Shaping a minibinder for a PEP-CTERM protein

The target is a PEP-CTERM sorting domain-containing protein from Gammaproteobacteria, and the sequence used here may be just one domain of it.

Target sequence: MKKLLGFLIIVISCFSNNVSASLINLTLSGQLTVHSLNGDLNGTFSSGDLARLKLTYNTNSPDSLALNPEIGIYQSAITAYNLHLGGKYSASSSSSNLEVFNPTASNQDGFFVRTIPDIHQMIAPSVNGLDLTEVFFSLIDKQGAWLDSDLLPAGFLPLADIEGKSFRIDFGEDDYLTGTIDNMSVTTVPIPAAAWLFGSALLGFVAFSTRRTP

The binder is a helical miniprotein of 69 residues.

Starting design: SNKKYMRFLLDVFGIKDEKDVEEFEKMYDEYEEEYKKEYGVEEVSEEVFLELFIIVYKKLIEKLKKEEQ

Predicted complex (target, then binder):
Amino acid sequence: MKKLLGFLIIVISCFSNNVSASLINLTLSGQLTVHSLNGDLNGTFSSGDLARLKLTYNTNSPDSLALNPEIGIYQSAITAYNLHLGGKYSASSSSSNLEVFNPTASNQDGFFVRTIPDIHQMIAPSVNGLDLTEVFFSLIDKQGAWLDSDLLPAGFLPLADIEGKSFRIDFGEDDYLTGTIDNMSVTTVPIPAAAWLFGSALLGFVAFSTRRTP
Amino acid sequence: SNKKYMRFLLDVFGIKDEKDVEEFEKMYDEYEEEYKKEYGVEEVSEEVFLELFIIVYKKLIEKLKKEEQ
Repeated sequence: MKKLLGFLIIVISCFSNNVSASLINLTLSGQLTVHSLNGDLNGTFSSGDLARLKLTYNTNSPDSLALNPEIGIYQSAITAYNLHLGGKYSASSSSSNLEVFNPTASNQDGFFVRTIPDIHQMIAPSVNGLDLTEVFFSLIDKQGAWLDSDLLPAGFLPLADIEGKSFRIDFGEDDYLTGTIDNMSVTTVPIPAAAWLFGSALLGFVAFSTRRTP
Repeated sequence: SNKKYMRFLLDVFGIKDEKDVEEFEKMYDEYEEEYKKEYGVEEVSEEVFLELFIIVYKKLIEKLKKEEQ
């Protein structure tokens, strides 16, 4: 028992040093402006309506461009995604692209949410026969003070210190919503070490099972 | 589409002069076409789009910096 407990402590210590992950609950909102050439959106949306995106992502999610230090694309990072537009329009998604830009040619750091309903399998109502086609939300620090890499952000600057903060929501070429993000809420929930304790118990079970080897 | 997203990205990064945007689009199209020929594909992935975007973005930024001198 004492030797197995000592082994368990060593294994836990080795794994603990390399795991630093959080769930980030991010809410972005602002007043939208309606752009609708033939008025097809005006029956559902009015300029001044609230646009609100709520998403949850895991900071330890894989980057599909891991070898490129200037751009990250995270295609499986979200665990929740809800878009609310005005009083009655609601859409959800099981996935989205999260993109991080940290280019060496400029000091501008960027975090982007790009959601394409056909790719990300959104549940999104049509509006007067028009389907939702794209959702863009952006946060750009033009001073280069926010991000040191293309990793998913675990922390955010105050919104007042972020210069590029806009969104666009498309229902077609001539039918779209735009706005400035004027409110942001960030909640960080550390991922509990319970996964490591469970794994360590399994390692202890394996060590106990091998006691019978010659 | 990637063309629409490319214009969104350029705008939020502060590249708004239509002449600069058109130059970016032309240069991007040349890189994308060369990629398609080299790898025998008809469409680029979202990953490839972003990689080509950053290459062209860096070239445009360097050009704009030289024009300020």

The site is mostly a face of beta strands, bordered by loops. There the target displays aromatic residues (F101, F112, F136) alongside charged ones (E99, R114, R168), and the binder lays its first and third helices against them. All structures and binding effects described here are computed, not measured. Each variant makes one mutation in the working design, the best so far, and is compared with it.

1. What does E46K do in the binder's third helix? Prediction: binding is much weaker. E46 hydrogen bonds to the target's Q75 and N97, while the lysine variant has no reliable placement on the target. Lysine cannot accept hydrogen bonds as glutamate does, and its positive charge may sit badly near the target's R114. E46 stays.

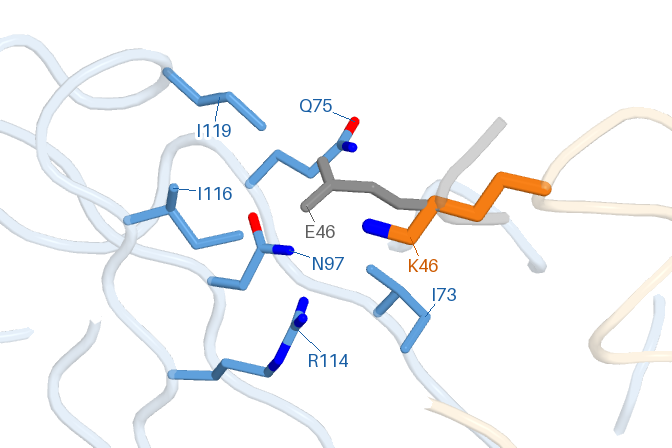
E46K near the target's Q75, N97 and R114, with the old side chain in gray, the new one in orange and target residues in blue. Only one of the repeated predictions is pictured each time, with dashes for its possible hydrogen bonds; the description keeps to bonds found in a majority of the models.

2. How does Y57S fare, further along that helix? Prediction: the variant is far less likely to bind. The tyrosine rests against the target's P103 and hydrogen bonds to S106, but serine makes no lasting contact. The binder's F13, K58 and K65 also lose contacts, suggesting that the large side chain helps seat the binder against this loop. Y57 is retained.

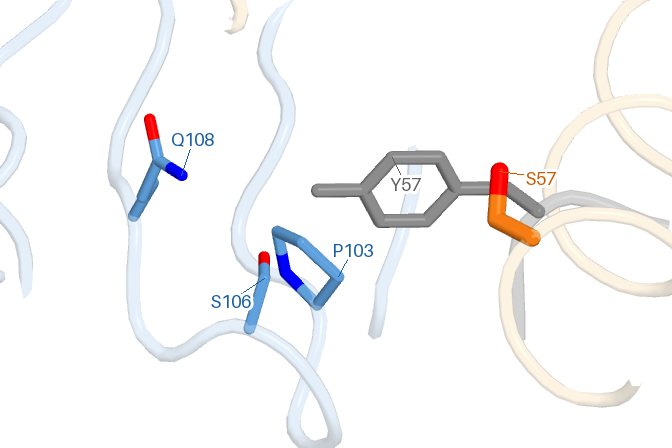
Y57S with the target's P103, S106 and Q108.

3. What happens with F13L, in the first helix? Prediction: binding is stronger. Phenylalanine lies against the target's F101, Q108, F112 and I140. Leucine keeps F101, I140 and the backbone hydrogen bond to Q108. Elsewhere, the binder's I54 reaches F101, while its S1 and F8 lose contacts. A smaller hydrophobic side chain may let the helices settle better, though the contacts give no clear explanation. F13L joins the working design.

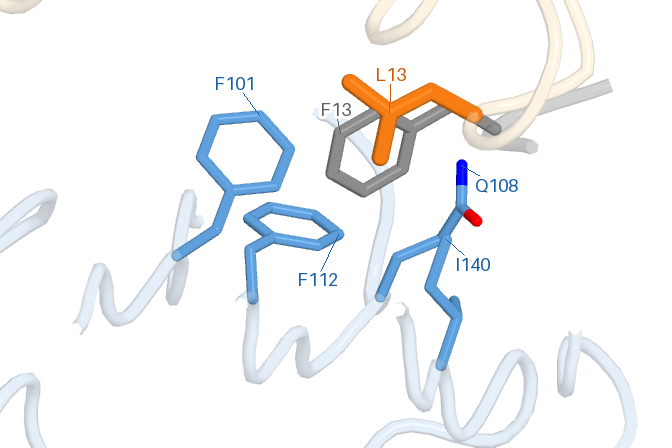
F13L among the target's F101, Q108, F112 and I140.

4. Does Y39N, in the second helix, change anything? Prediction: binding is about the same. Neither tyrosine nor asparagine makes sustained contact with the target, which probably explains why such different side chains are tolerated. The working design keeps Y39.

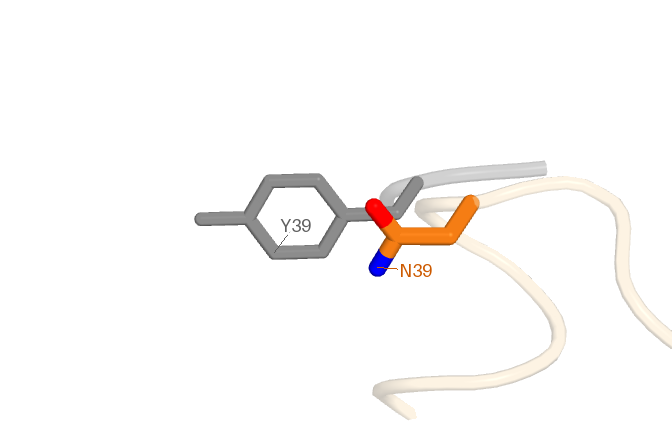
Y39N, with no target residue close enough to be drawn.

5. What is the effect of Y5W, in the first helix? Prediction: the model finds binding much less likely. Y5 nestles against the target's E99, R114 and F136 and hydrogen bonds to E99. Tryptophan touches the same residues but loses the bond. The tyrosine hydroxyl may be important, or the larger ring system may fit poorly. The mutation is dropped.

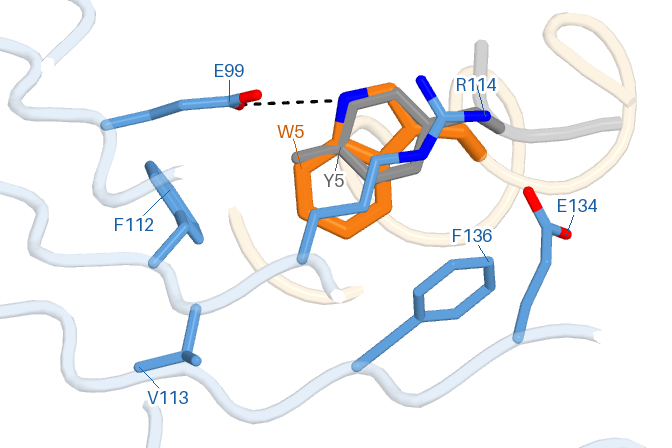
Y5W beside the target's E99, R114 and F136.

6. And Y5I, at the same position? Prediction: binding is far weaker. The model cannot place this variant with confidence, so there are no new contacts to inspect. Isoleucine is hydrophobic, but it lacks both the flat ring and the hydroxyl that tyrosine offers the target's E99, and either loss could matter. Y5 remains.

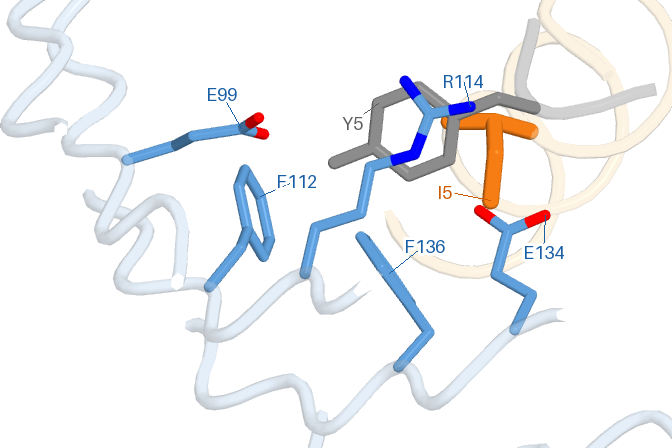
Y5I with the target's E99, F112, R114 and F136.

7. Where does V12S, also in the first helix, lead? Prediction: the variant is more likely to bind. Valine touches the target's F136 and I140. Serine gives up F136, keeps I140 and adds a hydrogen bond to S138, while the binder's F8 gains contact with F137 and S138. A small polar side chain seems to suit this spot because it supplies a partner for the target's hydroxyl. V12S is carried forward.

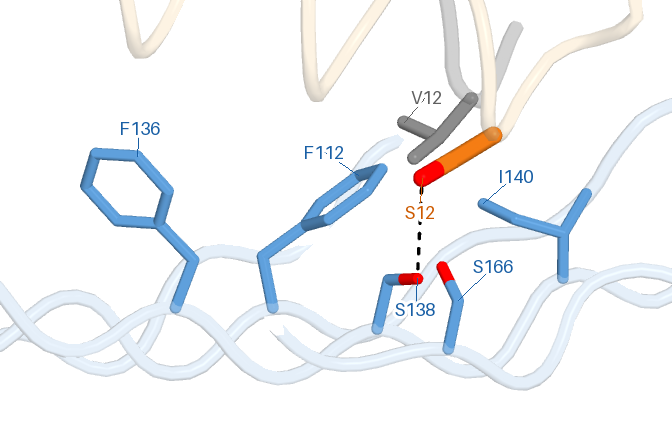
V12S near the target's F136, S138 and I140.

8. What about G14N, in the loop after the first helix? Prediction: binding is essentially unchanged. Glycine and asparagine both only graze the target's K142. A close approach of like charges, between the binder's K4 and the target's R168, disappears without evident benefit. G14 is kept.

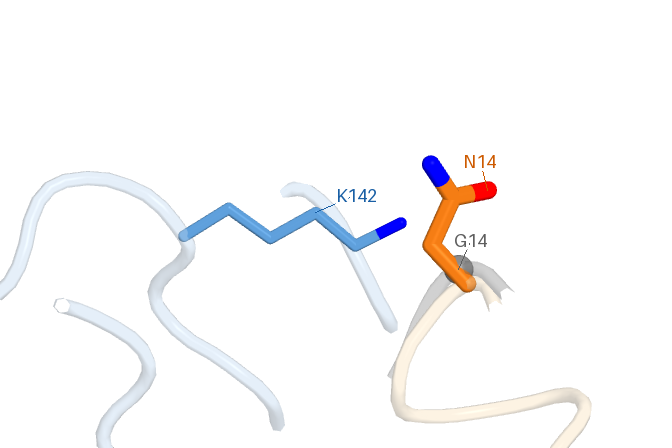
G14N next to the target's K142.

9. How does I54L, in the third helix, compare? Prediction: binding is neither clearly stronger nor weaker. Isoleucine fits against the target's E70, I71, F101 and P103. Leucine keeps all but P103, and the binder's K58 stops packing against E70. The two side chains are equal in size and similarly hydrophobic, which appears to be enough here. I54 stays.

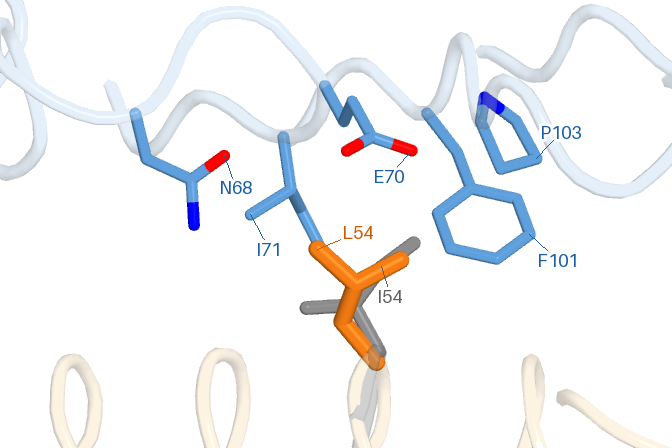
I54L among the target's E70, I71, F101 and P103.

10. What follows from K65F, late in the third helix? Prediction: binding becomes much less likely. Lysine hydrogen bonds to the backbone of the target's A105, and with phenylalanine no dependable complex emerges. The ring cannot donate that bond, which may be what secures this end of the helix. The working design keeps K65.

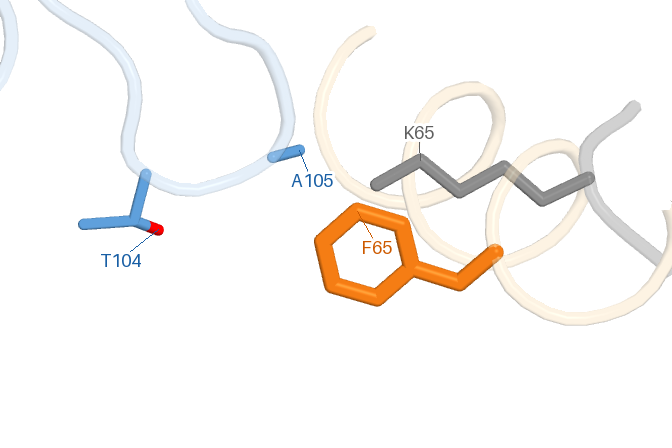
K65F laid onto the earlier design's pose, beside the target's T104 and A105.

11. What does L9R do in the first helix? Prediction: the variant binds more strongly. Leucine leans on the target's F112. Arginine preserves that contact and adds a salt bridge to E99. Its long stem can presumably stand in for leucine while its charged tip reaches the acid. Elsewhere, the binder's L50 gains contact with the target's L65, and its K58 stops packing against E70. L9R enters the working design.

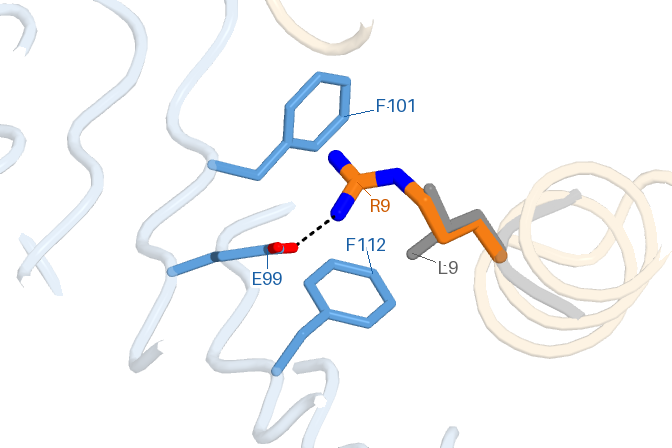
L9R with the target's E99, F101 and F112.

12. How does Y57F play out in the third helix? Prediction: the variant is about as likely to bind as before. By now, Y57 lies against the target's F101, P103 and S106 and hydrogen bonds to S106 and Q108. Phenylalanine keeps the packing and forfeits the bonds. Taken with Y57S, this suggests that the ring matters more than the hydroxyl. Y57 stays in place.

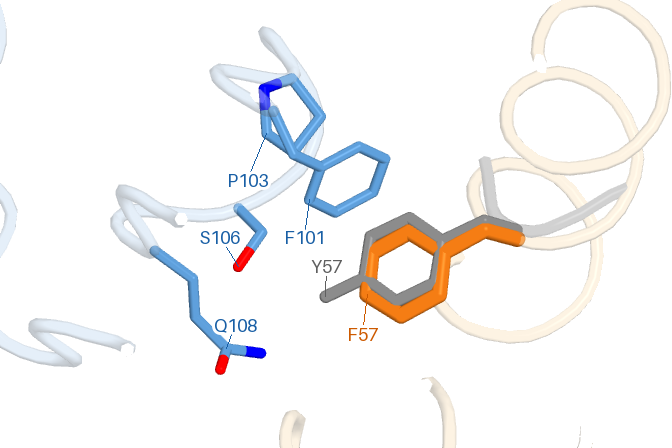
Y57F beside the target's F101, P103, S106 and Q108.

13. What comes of E68A, near the binder's C-terminus? Prediction: binding is weaker. Neither side chain holds a contact with the target. Far away, the binder's K4 loses its salt bridge to the target's D170 and its S12 slips off I140, although K58 packs against E70 again. The local contacts do not explain this result. E68 is retained.

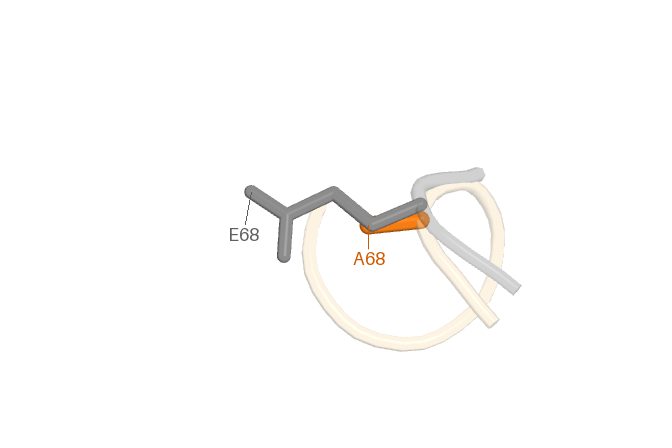
E68A, with no target residue near enough to be drawn.

14. What is the result of E51L, in the third helix? Prediction: binding weakens sharply. Glutamate rests against the target's L65 and I71. Leucine keeps L65 but trades I71 for N68. The binder's S12 also loses I140, while its K58 regains packing against E70. No hydrogen bond or salt bridge is lost, so the size of the drop is hard to explain, though this edge of the site may favor a polar tip facing water. E51 remains.

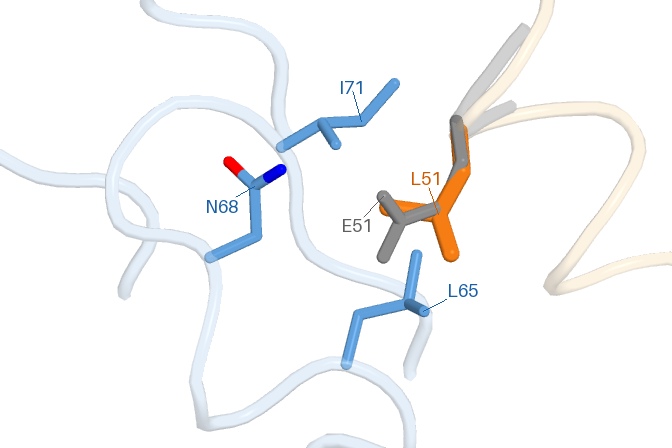
E51L near the target's L65, N68 and I71.

15. How does K58Y, in the same helix, turn out? Prediction: the variant is much less likely to bind. Lysine forms a salt bridge with the target's E70 and touches A105, whereas the tyrosine variant finds no convincing bound position. Removing the charge while crowding the loop with a rigid ring is a plausible cause. The mutation is set aside.

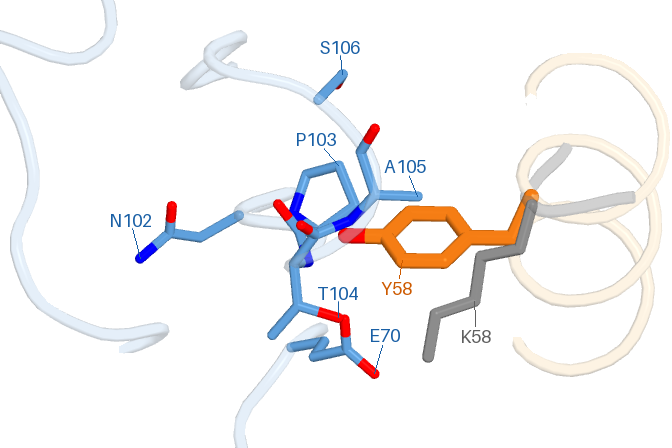
K58Y laid onto the earlier design's pose, with the target's E70 and the loop from N102 to S106.

16. What happens with Y5V, back in the first helix? Prediction: binding is much weaker. Valine touches the target's R114, E134 and F136 but loses both the packing and the hydrogen bond that tyrosine makes with E99. The binder's K4 and F8 lose contacts too, while its R9 and K58 gain some. Tryptophan, isoleucine and valine all lack tyrosine's hydroxyl, which points to the E99 bond, although each also changes the shape. Y5 stays.

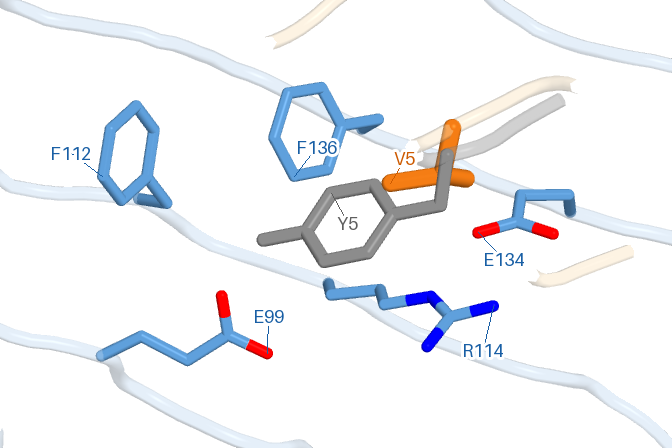
Y5V with the target's E99, R114, E134 and F136.

The best design overall combines F13L, V12S and L9R. Its predicted binding is much stronger than that of the starting design, and the model is confident in its interface.

Final design: SNKKYMRFRLDSLGIKDEKDVEEFEKMYDEYEEEYKKEYGVEEVSEEVFLELFIIVYKKLIEKLKKEEQ

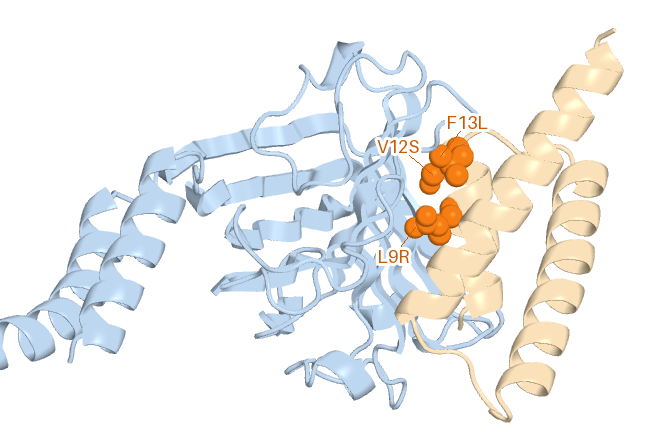
The whole final complex, with the target in pale blue, the binder in pale orange and the side chains that differ from the start as orange spheres.

So what does this target want? On the binder's first helix, the predictions favor tyrosine at 5 and arginine at 9, both engaging the target's E99. They favor serine at 12 to pair with the target's S138, and leucine over phenylalanine at 13, against F101 and I140. The binder's F8 and K4 also make modelled contacts, but neither was varied.

On the third helix, the predictions favor glutamate at 46 for the target's Q75 and N97, glutamate at 51, isoleucine or leucine at 54, and an aromatic ring at 57 against P103. They favor lysine at 58 for the target's E70 and at 65 for the backbone of A105.

By the model, the changes to avoid are reversing the charge at binder position 46, replacing Y5, shrinking 57 to serine, and putting hydrophobic or aromatic side chains in place of the charged ones at 51, 58 and 65. Positions away from the interface also deserve care: 39 tolerates a swap, but predicted binding favors glutamate over alanine at 68.